Side-chain changes in a nanobody modelled against TonB

The nanobody covers a strand surface of the energy transducer TonB from Flavobacteriaceae, together with an adjacent helix and a loop at the end of the chain. Any effect on binding described here, like every structure, comes from computational prediction and has not been measured in a laboratory.

Target sequence: MSEKITAYVNKNFNKDLGSELGLSGINRINILFQINTKGDIVNIQARAPHPKLEEEAKAIIKSLPKMQPGTQRGKPVNVNYALPIIFQVQN

Starting nanobody: QVQLQESGGGLVQAGGSLRLSCAASGSISRMLYLGWYRQAPGKEREFVAAIINYGNIDYADSVKGRFTISRDNAKNTVYLQMNSLKPEDTAVYYCAVIDELDVDREYWGQGTQVTVSS

Co-folded model of the target and the binder:
Amino acid sequence: MSEKITAYVNKNFNKDLGSELGLSGINRINILFQINTKGDIVNIQARAPHPKLEEEAKAIIKSLPKMQPGTQRGKPVNVNYALPIIFQVQN
Amino acid sequence: QVQLQESGGGLVQAGGSLRLSCAASGSISRMLYLGWYRQAPGKEREFVAAIINYGNIDYADSVKGRFTISRDNAKNTVYLQMNSLKPEDTAVYYCAVIDELDVDREYWGQGTQVTVSS
Repeated sequence: MSEKITAYVNKNFNKDLGSELGLSGINRINILFQINTKGDIVNIQARAPHPKLEEEAKAIIKSLPKMQPGTQRGKPVNVNYALPIIFQVQN
Repeated sequence: QVQLQESGGGLVQAGGSLRLSCAASGSISRMLYLGWYRQAPGKEREFVAAIINYGNIDYADSVKGRFTISRDNAKNTVYLQMNSLKPEDTAVYYCAVIDELDVDREYWGQGTQVTVSS
């Protein structure tokens, strides 16, 4: 599950944004979100070196297709995800 | 704690090839970052190539089409195949990794010298 979401973020991330914002080198974005019992993605938070990177990451997560909810003992449950992303800024 | 050891550097004529290796003391299959940097005398360390976020490959523009990064998870080794070498590729080459379990910590090797004569 997390690897597919990571691949989606990488595919959709604006590769030039880091250099346009004056960043360099190895950078990190930490994304938190929840998939609720209906399969909706909610409570999206992102921490990055710049607010525009946080907004980009959140927008990409919001654009994910509807997910199947997690189950526990046969019942749907809320599932929290922590998704670290690395990006390389070339300058 | 991850230990990295680069090897495969040396002296080569312009137009030649070298393959660098970076052996890791632990599993590389879950690393978020597996990369190569280089530093020439009097210059800042610069990005060369990386495998990022479990599979995205990125290259510096100066090496695209000439260098290829790869990995062998069974041997816990990252490679940099360097073809069509130029004198400006002369540098100490460093490998670096970031473990998914501690994303704020970068591990670096001690470097291997590559010298390209004209």

Residues are numbered sequentially along each chain, without an antibody numbering scheme. The covered strands present nonpolar I26, P84 and I86 alongside R28 and Q88, the helix supplies T6 and N10, and the loop supplies Q90. All changes are in the binder, and each step modifies and is compared with the running best, initially the starting nanobody.

Step 1. I52P and N53D in CDR2 accompany D104F in CDR3. I52 rests on target I86 and Q88, while D104 only grazes target R28. N53 contacts target T6 and I86 and hydrogen-bonds to N10 and the I86 backbone. The variant ranks far worse and has no reliable pose. Proline may distort the loop and aspartate lacks asparagine's side-chain hydrogen-bond donor, but the effects cannot be separated.

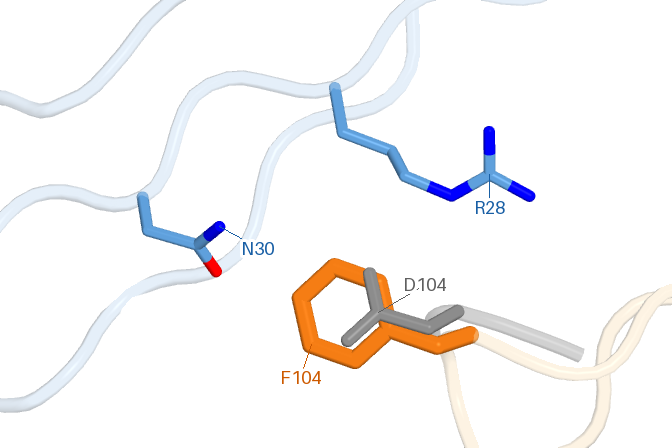
D104F overlaid on the earlier pose near target R28 and N30, with the old side chain gray, the new one orange and target residues blue. In every panel, a dashed line is a polar contact in that particular model; the description keeps to bonds found in a majority of the models.

Step 2. L32F enlarges a CDR1 leucine that lies against target P84 and I86. The calculation strongly disfavors it and cannot place the binder with confidence. A rigid ring may not fit the space leucine occupies.

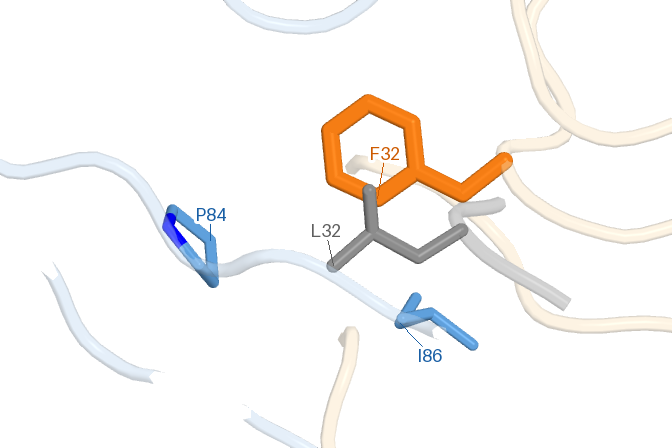
L32F beside target P84 and I86.

Step 3. L32W puts tryptophan at the same contact with target P84 and I86. This ranks worse, again without a dependable pose. Both results suggest that aromatics fit poorly here, although bulk alone does not explain why the larger ring costs less.

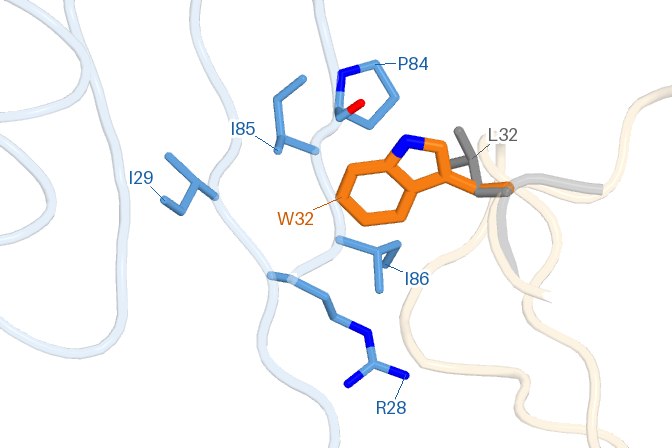
L32W overlaid on the earlier pose near target R28, P84 and I86.

Step 4. L32I, Y33Q and D104E are combined. L32 meets target P84 and I86, and D104 hardly reaches target R28. Y33, in CDR1, covers target I26 and I86 and hydrogen-bonds to Q88. The combination ranks far worse, with an uncertain pose. Losing the tyrosine ring over two isoleucines is a plausible cause, though not an isolated one.

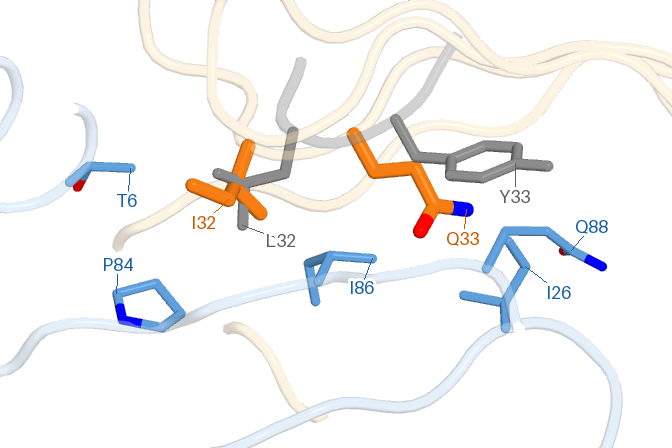
Y33Q and L32I near target I26, P84, I86 and Q88.

Step 5. I52Y and N53F replace the isoleucine on target I86 and Q88 and the asparagine bonded to target N10 and the I86 backbone. The pair is strongly disfavored, and no credible placement emerges. Two rings may crowd the site, and phenylalanine's side chain cannot form asparagine's hydrogen bonds.

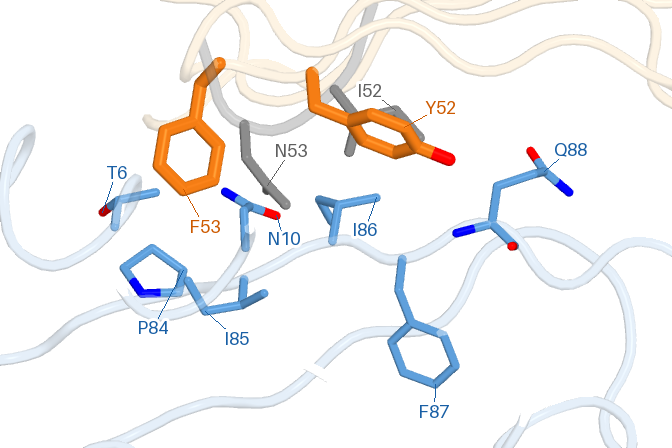
N53F and I52Y overlaid on the earlier pose near target T6, N10, I86 and Q88.

Step 6. L32I is joined by V103F and R105Y in CDR3. L32 contacts target P84 and I86, V103 touches target P84 and bonds through its backbone to R28, and R105 only brushes target R28. The variant ranks better and becomes the running best. I32 keeps the leucine's contacts, and Y105 remains peripheral. F103 retains the backbone bond and spreads over target R28, N30, P84, I85 and I86. Binder Y33 gains packing and D58 a hydrogen bond with target Q88, while framework Y37 loses its contacts with target I26 and Q88. The broad reach of F103 may explain the gain, but the three changes share the result.

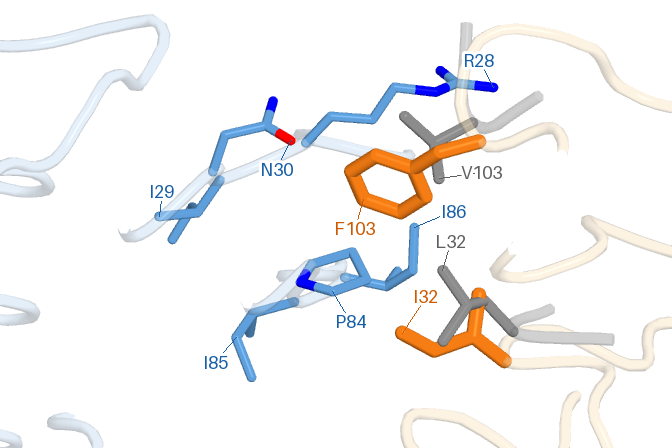
V103F and L32I against target R28, N30, P84, I85 and I86.

Step 7. I98G removes the CDR3 side chain that rests on target I26. The design ranks far worse and lacks a trustworthy pose. Glycine probably leaves a nonpolar gap and may also loosen the base of the loop.

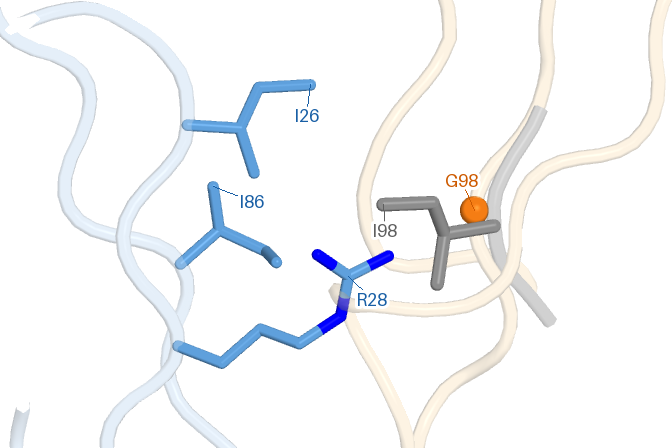
I98G overlaid on the earlier pose near target I26, R28 and I86.

Step 8. I52P is paired with D58I in CDR2. I52 lies on target I86 and Q88, and D58 hydrogen-bonds to target Q88 and Q90. The calculation strongly disfavors the pair, leaving the pose unresolved. Isoleucine's side chain cannot accept bonds from the glutamines, though backbone strain from proline could equally be responsible.

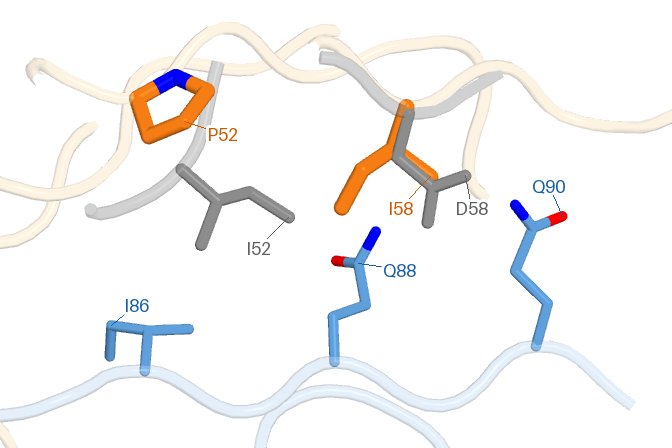
D58I and I52P overlaid on the earlier pose near target I86, Q88 and Q90.

Step 9. Y54F removes the hydroxyl from a CDR2 tyrosine lying against target E3 and T6. E100A shortens a CDR3 glutamate that contacts target P84. Together they rank far worse, with no convincing pose. Each removes a polar group, and this step alone cannot show which matters.

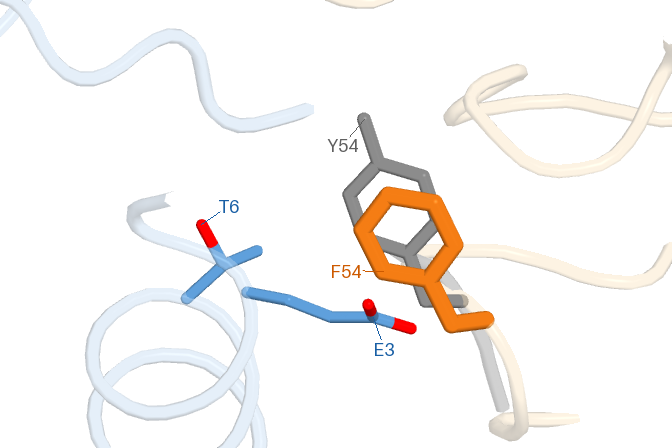
Y54F overlaid on the earlier pose near target E3 and T6.

Step 10. E100A is made alone, trimming the glutamate on target P84. It is favored by the calculation and carried forward. A100 makes only marginal contact with that proline, so the benefit may come from removing a charge beside a nonpolar surface. The result points to Y54F as the liability in step 9. The tyrosine hydroxyl may suit the polar target residues E3 and T6, although no hydrogen bond is seen to explain its value.

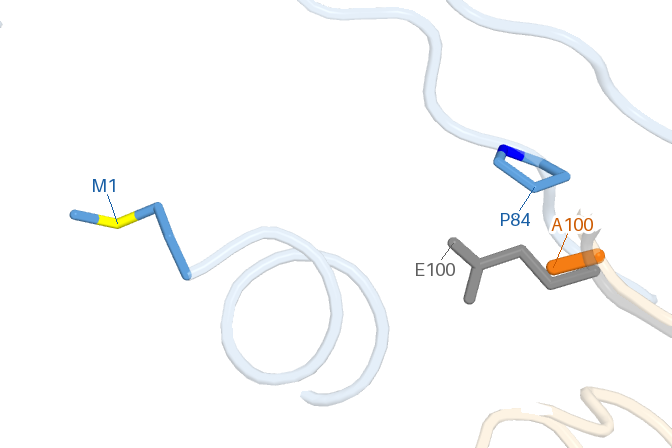
E100A near target M1 and P84.

Step 11. Y54F, Y59A and I98V each trim a side chain. Y54 contacts target E3 and T6, Y59 in CDR2 bonds through its backbone to target Q90, and I98 meets target I26. The variant ranks far worse and cannot be positioned reliably. Y54F could account for this by itself, so little is learned about the other two.

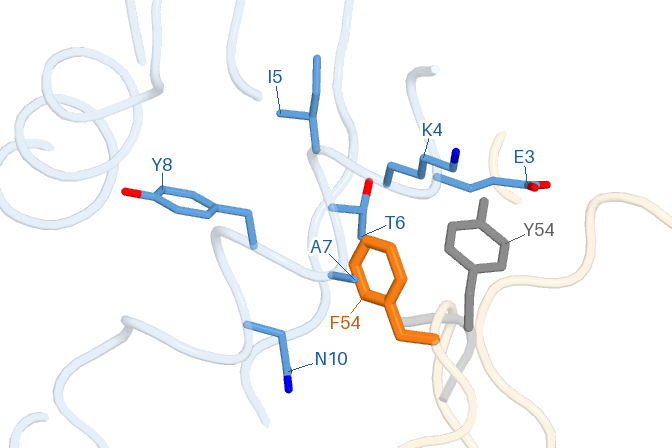
Y54F overlaid on the earlier pose near target E3, T6 and N10.

Step 12. F103L substitutes leucine for the ring that spans target R28, N30, P84, I85 and I86. This is strongly disfavored. L103 keeps the backbone bond and still touches target R28, P84 and I86, but no longer reaches N30 or I85. Hydrophobicity alone appears insufficient, and a broad, flat ring probably fits these strands more closely.

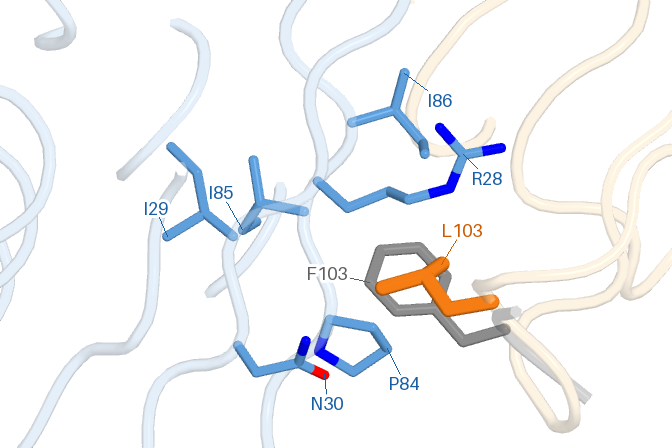
F103L against target R28, N30, P84, I85 and I86.

Step 13. R30S in CDR1 accompanies N56D in CDR2. R30 has no persistent target contact, and N56 rests against target N10. The pair ranks better and gives the new running best. S30 likewise makes no steady contact, whereas D56 keeps the packing, hydrogen-bonds to target N10 and forms a salt bridge with K15. Binder F103 loses its contact with target I85. The new charge pair is the likely benefit, although R30S may contribute.

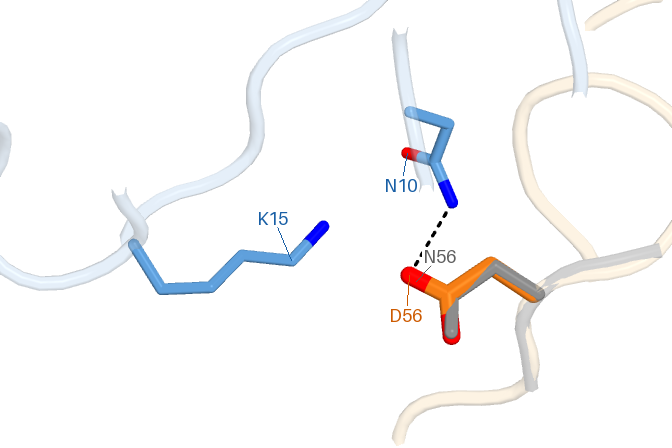
N56D beside target N10 and K15.

Step 14. D56N reverts the aspartate engaged with target N10 and K15 while keeping binder S30. The reversion ranks worse. N56 makes only faint contact with either residue. Because the two side chains are similar in size, this supports a role for the negative charge itself.

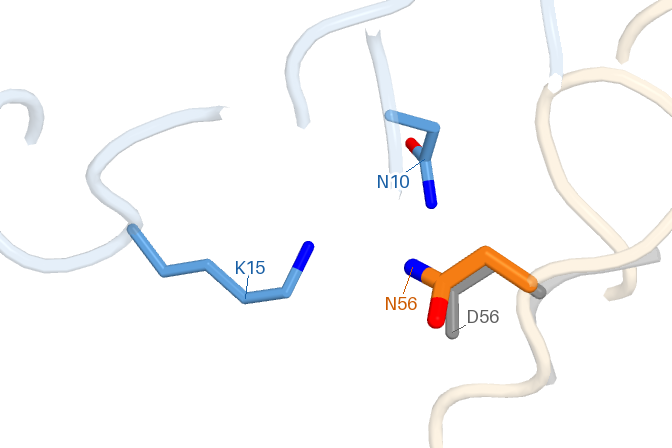
D56N beside target N10 and K15.

Step 15. F103P and E106D alter CDR3. F103 covers target R28, N30, P84 and I86, and E106 forms a salt bridge with target R28. The calculation strongly disfavors the variant. P103 preserves the backbone bond but packs only against target P84. D106 keeps its salt bridge, while binder D56 loses the one to target K15. Reduced coverage of the strands probably contributes.

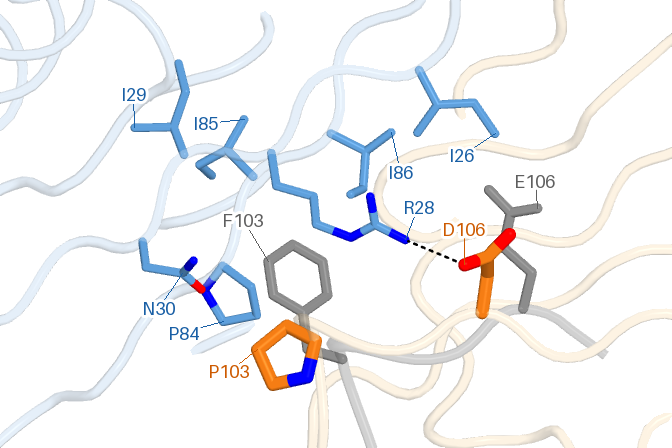
F103P and E106D near target R28, N30, P84 and I86.

Step 16. F103P alone replaces the ring on target R28, N30, P84 and I86. It ranks worse. The backbone bond and target P84 contact again survive, and binder D56 stops packing against target N10. The milder loss than in step 15 suggests that E106D carries its own cost, perhaps through shorter reach. The contacts do not explain why proline costs less than leucine did.

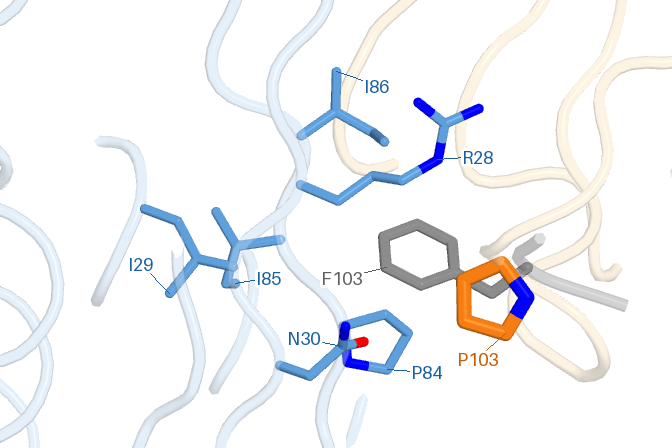
F103P near target R28, N30, P84 and I86.

Step 17. I32E, Y59S and Y105Q are introduced together. I32 sits on target P84 and I86, Y59 makes its backbone bond to target Q90, and Y105 skims target R28. The set ranks far worse, without a settled pose. Burying a carboxylate against nonpolar residues is the most evident risk, though the other changes may add to it.

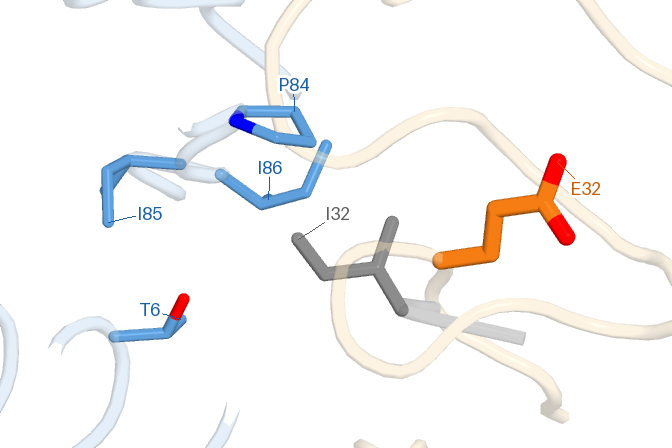
I32E overlaid on the earlier pose near target P84, I85 and I86.

Step 18. Y33H and N53L replace two residues that contact target I86. Y33 also covers target I26 and bonds to Q88, while N53 touches target T6 and bonds to N10 and the I86 backbone. The pair is strongly disfavored, and its placement is doubtful. Histidine offers less nonpolar surface and leucine no side-chain hydrogen bonds, so either could be responsible.

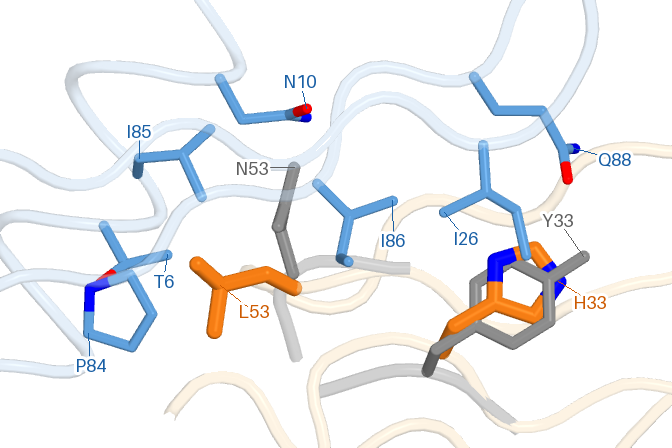
N53L and Y33H overlaid on the earlier pose near target N10, I26, I86 and Q88.

Step 19. D58G and Y59W change the aspartate bonded to target Q88 and Q90 and the tyrosine whose backbone bonds to Q90. The variant ranks far worse and yields no firm pose. Glycine eliminates the carboxylate, and tryptophan may displace the neighboring backbone, but neither effect is isolated.

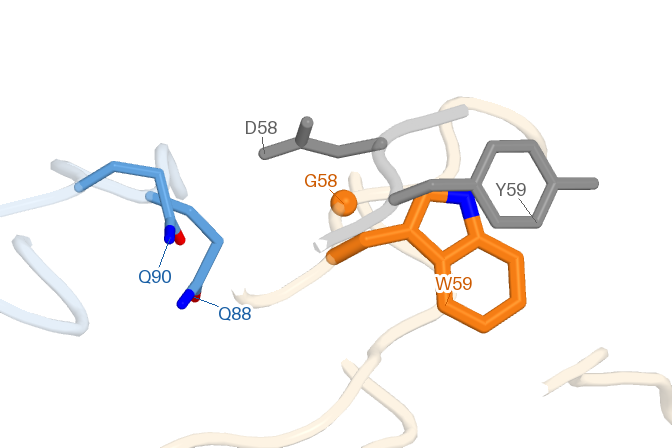
D58G and Y59W near target Q88 and Q90.

The best design overall is that of step 13, carrying R30S, L32I, N56D, E100A, V103F and R105Y. It ranks far better than the start, and its interface is predicted with confidence.

Final nanobody: QVQLQESGGGLVQAGGSLRLSCAASGSISSMIYLGWYRQAPGKEREFVAAIINYGDIDYADSVKGRFTISRDNAKNTVYLQMNSLKPEDTAVYYCAVIDALDFDYEYWGQGTQVTVSS

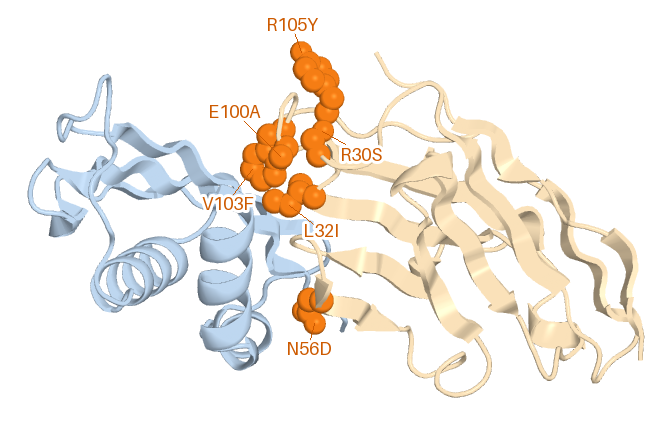
The final complex, with the target pale blue, the binder pale orange and side chains that differ from the start as orange spheres.

The predictions favor close nonpolar coverage of the TonB strands: a branched aliphatic residue at binder position 32 over target P84 and I86, isoleucine at 98 against target I26, and phenylalanine at 103 across target R28, N30, P84 and I86. Along the target's helical surface, they favor tyrosine at binder position 54 by E3 and T6, and aspartate at 56 by N10 and K15. Glutamate at 106 appears to suit target R28, and alanine is preferred to glutamate at 100.

Binder Y33, I52, N53, D58 and Y59, with framework F47, complete the modelled interface along target N10, I26, I86, Q88 and Q90. The case for keeping them is less direct, since F47 is never varied and the others change only in combinations. The calculation argues most clearly against aromatics at binder position 32, phenylalanine at 54, loss of the charge at 56, glycine at 98, and leucine or proline at 103.